Side-chain changes in an antibody Fv modelled against BTH_I0359

The target was protein BTH_I0359 from Burkholderia thailandensis. The site was a mostly helical surface, bordered by a strand and a loop, where hydrophobic side chains lay among polar and charged ones. All structures and binding effects described here were computed, and none was measured.

Target sequence: MQMIYNSPNYCVVEFPPQDGHHAMNSGGYEIVDKNAQREIFIDGELAARFREHVKQLIQAEPSLDEVDEFLGQFDSLMTQPVVLH

Starting Fv: VH: QVQLVQSGAEVKKPGASVKVSCKASGYTFTSYNINWMRQAPGQGLEWMGWISRLSGYTTYADKFQGRVTFTLDTSISTAYMELSRLRSDDTAVYYCARSEVVLGQLDYWGQGTLVTVSS VL: DVVMTQSPLSLPVTLGQPASISCRSSQSSGNSVLSSLLHWYLQKPGQSPQLLIYLVSNRASGVPDRFSGSGSGTDFTLKISRVEAEDVGVYYCMQTSQIPFTFGQGTKLEIK

Numbering is sequential along each chain. Antibody residues are marked heavy or light, and unmarked residues belong to the target. Each trial was compared with the parent sequence, the best design up to that point.

Trial 1 made the change light Asn31→Lys in CDR-L1, where the asparagine hydrogen-bonded to target Asp43. It was predicted to be tolerated, without benefit, and was not kept. Lysine found no lasting partner despite its complementary charge. The hydrogen bond may have been dispensable, or offset by new contacts elsewhere.

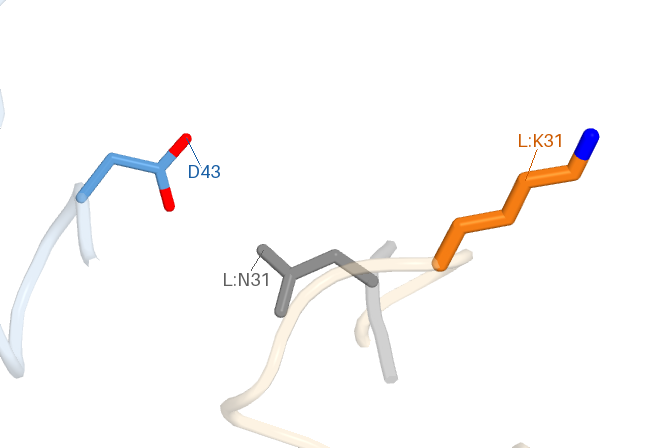
Light Asn31→Lys near Asp43, with the old side chain gray, the new one orange and target residues blue. Here and below, any dashes link polar atoms that lie close in one sampled model; a bond that most other predictions lack is treated as absent in the text.

Trial 2 tested heavy Val102→Gln in CDR-H3. The valine lay against Leu46, Arg49, Phe50, Phe70 and Phe74, and its backbone hydrogen-bonded to Arg49. Computed binding went down sharply. No reliable binding arrangement emerged, probably because a polar amide was poorly suited to this largely hydrophobic pocket.

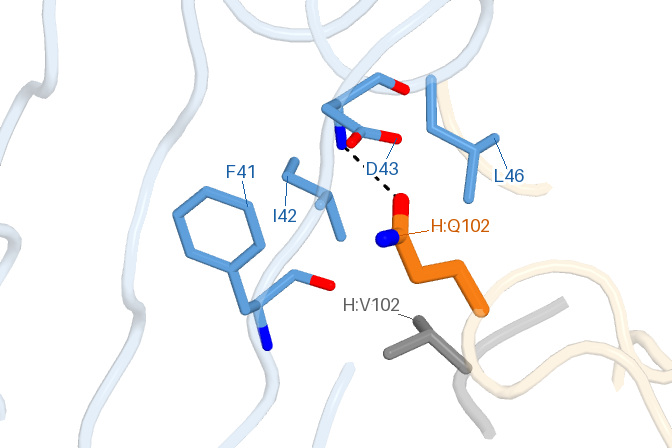
Heavy Val102→Gln with Phe41, Ile42, Asp43 and Leu46, the parent overlaid on the new pose.

In trial 3, heavy Val101→Pro replaced the neighbouring residue, which touched His53 and Phe70. The variant scored above the parent sequence and replaced it. Proline kept both contacts, so its ring may have helped by restraining CDR-H3 in a suitable shape while remaining nonpolar.

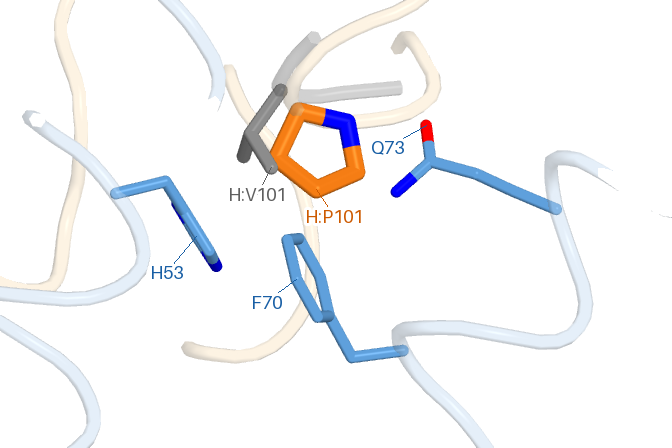
Heavy Val101→Pro with His53, Phe70 and Gln73.

Trial 4 combined heavy Val102→Gln, in the hydrophobic pocket, with light Leu37→Tyr, at a contact with Leu46. The pair was predicted to be severely damaging. The Fv could not be placed with confidence. Glutamine alone had done the same, leaving the tyrosine's effect unknown.

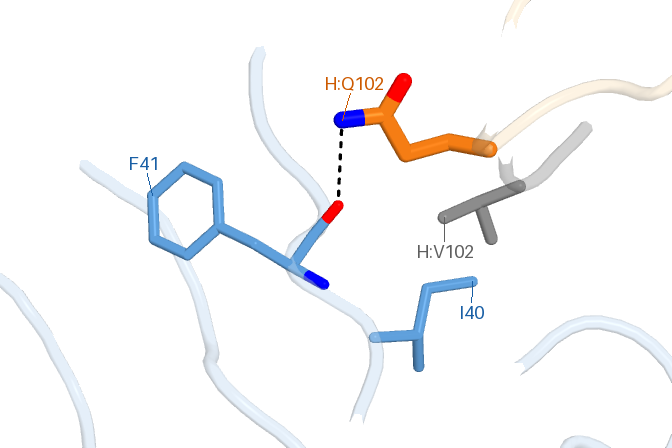
Heavy Val102→Gln with Ile40 and Phe41, the parent overlaid on the new pose.

Trial 5 introduced light Thr96→Ser in CDR-L3, where the backbone hydrogen-bonded to Arg49. Computed binding stayed about level, and threonine was retained. Serine made the same backbone bond, suggesting that the threonine methyl group contributed little.

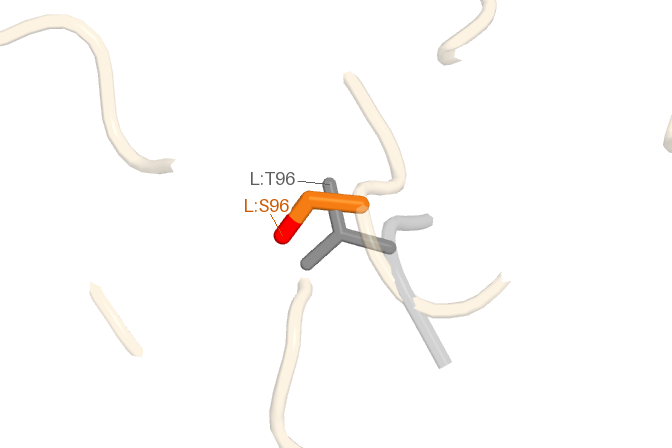
Close-up of light Thr96→Ser.

Heavy Ser55→Asn, in trial 6, altered a CDR-H2 residue resting against Gln56. The change was expected to reduce affinity. Asparagine still touched Gln56 and added a hydrogen bond to Glu52, but heavy Leu54 lost Leu57, heavy Pro101 lost Phe70, and heavy Val102 lost its backbone bond to Gln73. Accommodating the larger side chain may have shifted the Fv away from more useful contacts.

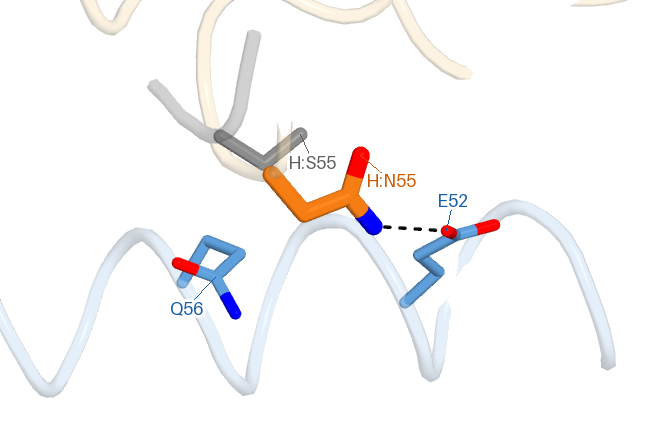
Heavy Ser55→Asn with Glu52 and Gln56.

Trial 7 paired heavy Ser55→Tyr with light Leu55→Tyr, at contacts with Gln56 and Leu77, respectively. It scored below the parent sequence. The heavy-chain tyrosine met Gln59 instead, the light-chain tyrosine stayed on Leu77, and heavy Val102 again lost its bond to Gln73. Added bulk was a plausible cause, although neither change was tested alone.

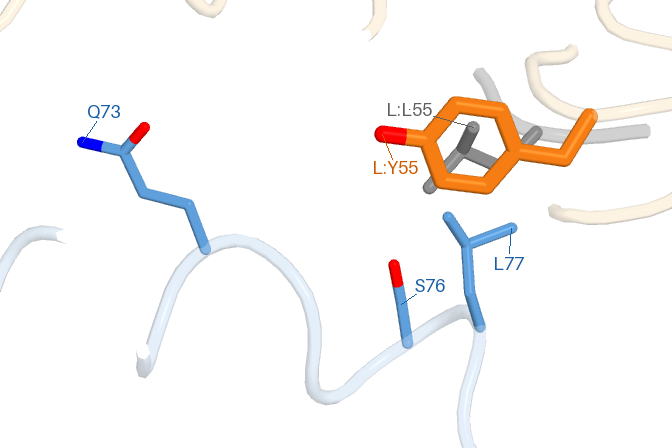
Light Leu55→Tyr with Gln73, Ser76 and Leu77.

Trial 8 joined heavy Leu54→Lys to heavy Pro101→Arg. The leucine had touched Gln56 and Leu57, and the proline His53 and Phe70. Computed binding went down. Lysine turned to hydrogen-bond with Gln59, while arginine kept the proline's partners and added a backbone bond to His53. These polar gains apparently did not repay the loss of leucine packing, proline rigidity or both.

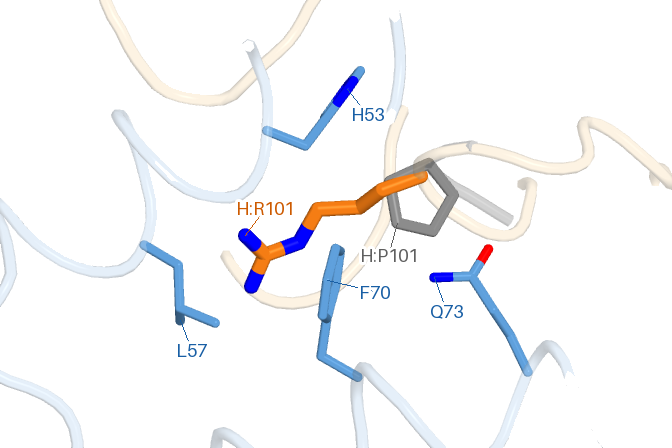
Heavy Pro101→Arg with His53, Leu57, Phe70 and Gln73.

Trial 9 made light Thr96→Gln, at the CDR-L3 backbone contact with Arg49. The variant scored far below the parent sequence and gave no dependable model of the complex. Since serine had been tolerated, this position probably had room only for a short side chain.

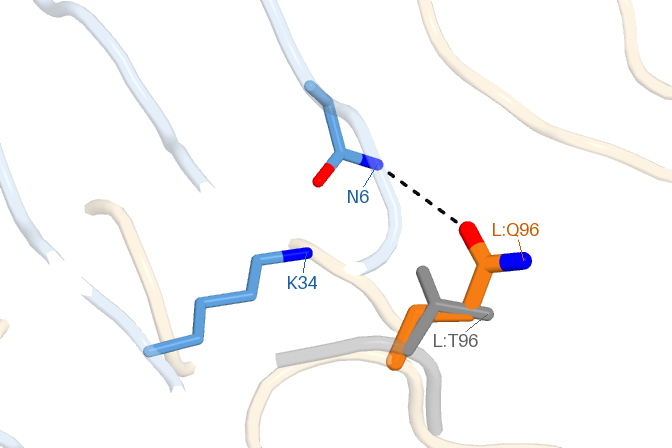
Light Thr96→Gln with target Asn6 and Lys34, the parent overlaid on the new pose.

In trial 10, light Ile99→Asn changed a CDR-L3 residue that only grazed Glu45 and Arg49. It was predicted to be neutral and was not carried forward. Asparagine remained equally peripheral, which probably explained why its polarity mattered little.

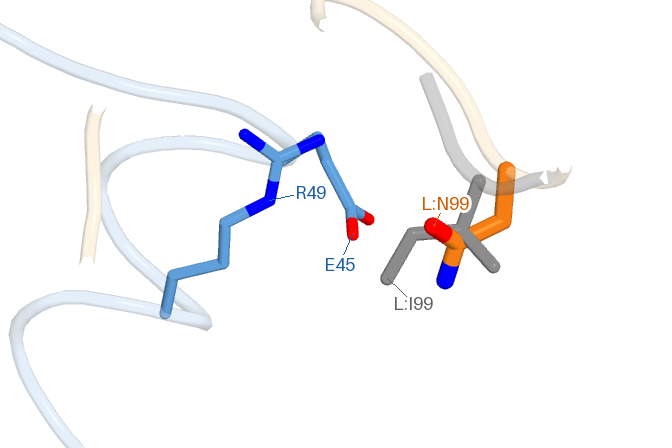
Light Ile99→Asn with Glu45 and Arg49.

Trial 11 tested heavy Leu54→Tyr, beside Gln56 and Leu57, together with heavy Val102→Pro, where valine occupied the pocket and made backbone bonds to Arg49 and Gln73. The combination was expected to reduce affinity greatly, and its placement was uncertain. Proline removes the backbone amide hydrogen and may have distorted the loop here, but the tyrosine could also have contributed.

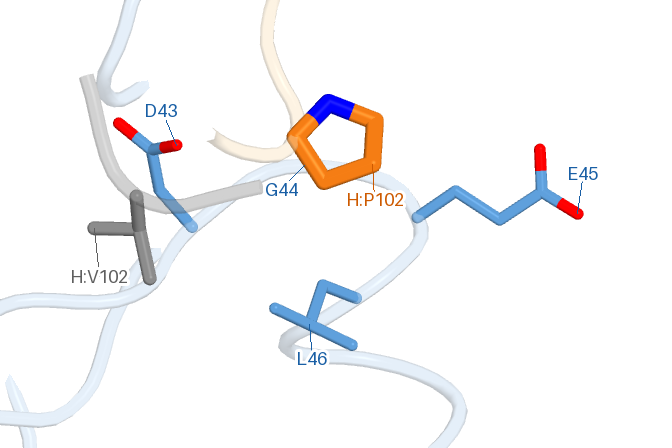
Heavy Val102→Pro with Asp43, Gly44, Glu45 and Leu46, the parent overlaid on the new pose.

Trial 12 applied heavy Tyr57→Ser to a CDR-H2 residue with no persistent target contact. Computed binding was essentially unchanged, and the parent sequence stood. Serine did not engage the target either, suggesting that the aromatic ring was not needed at the interface.

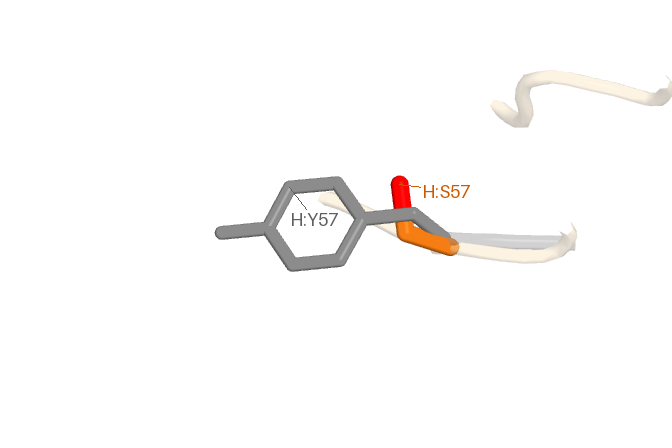
Close-up of heavy Tyr57→Ser.

Heavy Ser55→Thr, in trial 13, revisited the contact with Gln56. It was predicted to be tolerated, with no gain, and was not adopted. Threonine stayed against Gln56 as some contacts elsewhere were exchanged. Taken with the asparagine and tyrosine variants, this suggested a preference for a small hydroxyl-bearing residue.

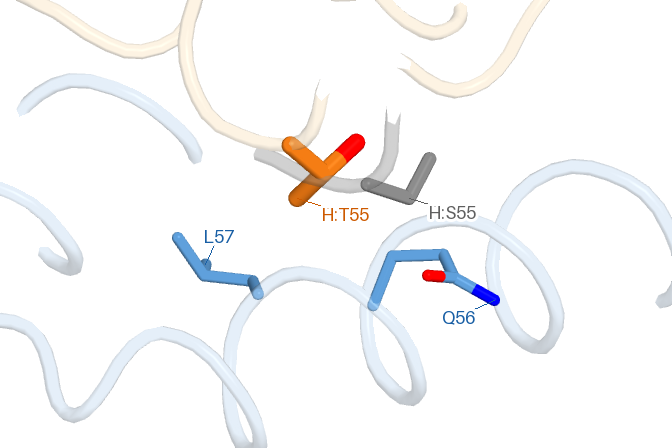
Heavy Ser55→Thr with Gln56 and Leu57, the parent overlaid on the new pose.

Trial 14 made heavy Pro101→Thr, where the ring lay against His53 and Phe70. Computed binding went down steeply, and no trustworthy pose remained. Threonine resembles the original valine in shape, so a hydroxyl beside Phe70 may have added to the cost of losing proline's restraint.

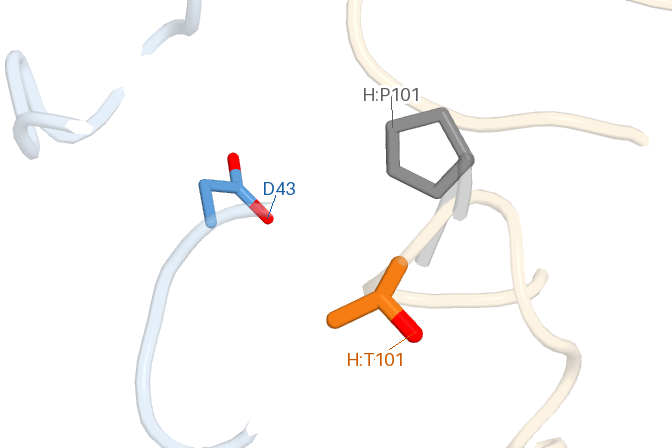
Heavy Pro101→Thr with Asp43, the parent overlaid on the new pose.

Trial 15 combined heavy Pro101→Tyr, at the same contact, with heavy Leu103→Arg. The leucine had covered Leu46, Gln73, Phe74 and Leu77, with a backbone bond to Gln73. Together the changes were predicted to be highly damaging, and the interface could not be modelled reliably. A charge on hydrophobic surface, crowding by tyrosine, or both may have been responsible.

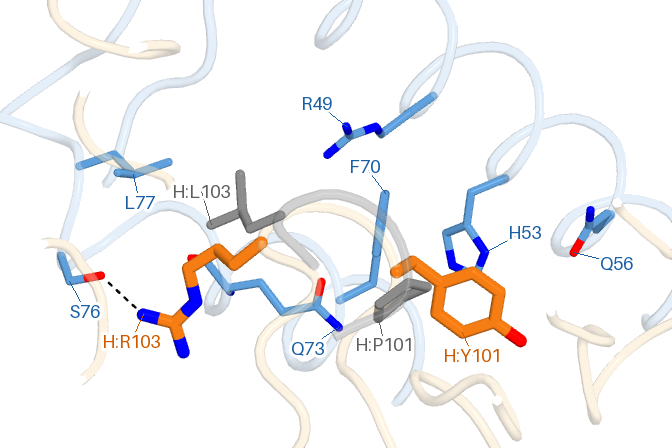
Heavy Pro101→Tyr and heavy Leu103→Arg with target residues including His53, Phe70, Gln73 and Leu77.

Trial 16 introduced heavy Val102→Ile. Valine touched Leu46, Arg49, Phe50, Phe70, Gln73 and Phe74. The change was expected to enhance affinity and entered the parent sequence. Isoleucine kept the backbone bonds to Arg49 and Gln73 and the phenylalanine contacts, exchanging Leu46 for His53. At Arg49, light Ser97 gained a backbone bond and heavy Trp50 lost contact. The extra carbon probably filled the pocket more fully without adding polarity.

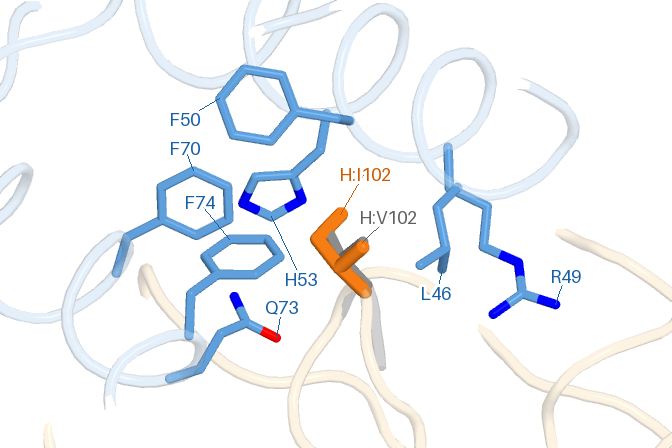
Heavy Val102→Ile with Leu46, Arg49, Phe50, His53, Phe70, Gln73 and Phe74.

In trial 17, light Phe101→Asp replaced a CDR-L3 ring lying against Arg49. The variant scored below the parent sequence. Aspartate formed no stable contact despite the arginine's opposite charge, and heavy Leu103 and light Leu37 both lost Leu46. From this position, Arg49 seemed better served by an aromatic surface.

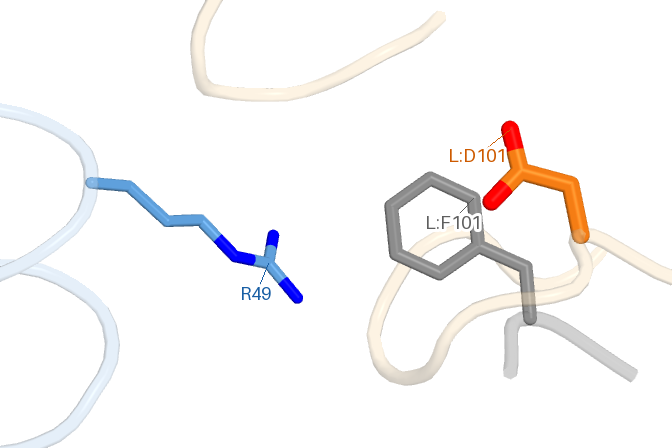
Light Phe101→Asp with Arg49.

Trial 18 paired heavy Leu54→Lys, at the Gln56 and Leu57 contact, with heavy Ile102→Phe in the pocket. Computed binding went down by a wide margin. Lysine retained only Leu57. Phenylalanine occupied the pocket but lacked the backbone bond to Arg49, while heavy Pro101 lost His53 and heavy Leu103 lost Leu46 and Phe74. The ring may have displaced its neighbours, although its effect could not be separated from the lysine's.

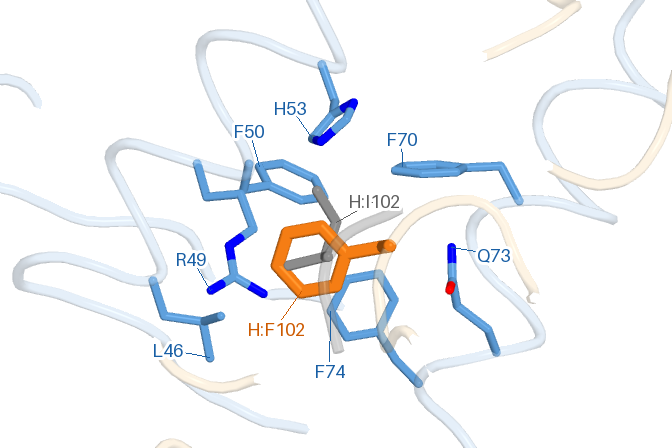
Heavy Ile102→Phe with Leu46, Arg49, Phe50, His53, Phe70, Gln73 and Phe74.

Trial 19 made heavy Phe29→Ser and heavy Ser31→Asn in CDR-H1. The phenylalanine had no consistent target contact, and the original serine touched Phe70. The pair was predicted to be slightly advantageous and was kept. Heavy Ser29 hydrogen-bonded to Glu69, while heavy Asn31 stayed on Phe70 and bonded to His53, Glu69 and the Glu66 backbone. This polar network may explain the small gain, which could not be assigned to either change alone.

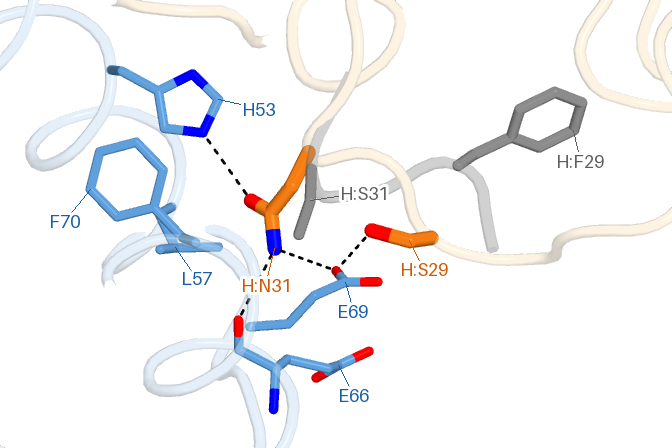
Heavy Phe29→Ser and heavy Ser31→Asn with His53, Leu57, Glu66, Glu69 and Phe70.

The best design overall carried the heavy-chain changes Phe29→Ser, Ser31→Asn, Val101→Pro and Val102→Ile, with the light chain unaltered. It scored far above the starting Fv, and its interface was predicted with confidence.

Final Fv: VH: QVQLVQSGAEVKKPGASVKVSCKASGYTSTNYNINWMRQAPGQGLEWMGWISRLSGYTTYADKFQGRVTFTLDTSISTAYMELSRLRSDDTAVYYCARSEPILGQLDYWGQGTLVTVSS VL: DVVMTQSPLSLPVTLGQPASISCRSSQSSGNSVLSSLLHWYLQKPGQSPQLLIYLVSNRASGVPDRFSGSGSGTDFTLKISRVEAEDVGVYYCMQTSQIPFTFGQGTKLEIK

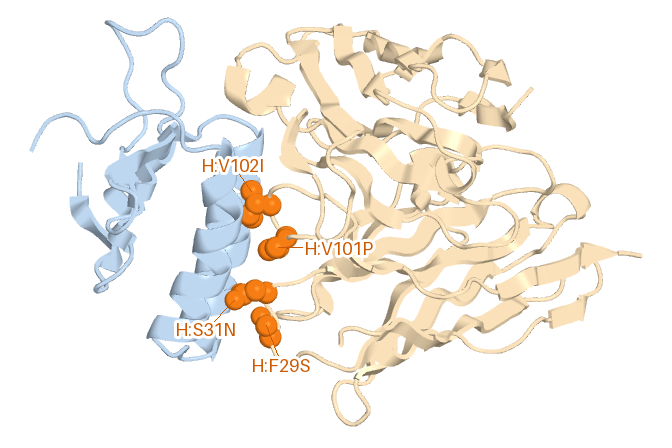
The final complex, with the target pale blue, the Fv pale orange and side chains differing from the start as orange spheres.

The predictions favoured an interface centred on a nonpolar CDR-H3. Proline suited heavy 101, against His53 and Phe70, and isoleucine suited heavy 102, among Phe50, Phe70 and Phe74. Leucine at heavy 103 covered Leu46, Phe74 and Leu77. Around this core, they favoured a small residue at heavy 55 and, facing Arg49, a short side chain at light 96 and phenylalanine at light 101. Evidence for leucine at heavy 54 and 103, and for small hydrogen-bonding residues at heavy 29 and 31 near Glu69, came only from paired changes.

The predictions argued against polar side chains in the CDR-H3 core, glutamine at light 96 and aspartate at light 101 and, less certainly, against proline or an aromatic ring at heavy 102. New hydrogen bonds at the rim accompanied better computed binding only when the central hydrophobic packing was preserved.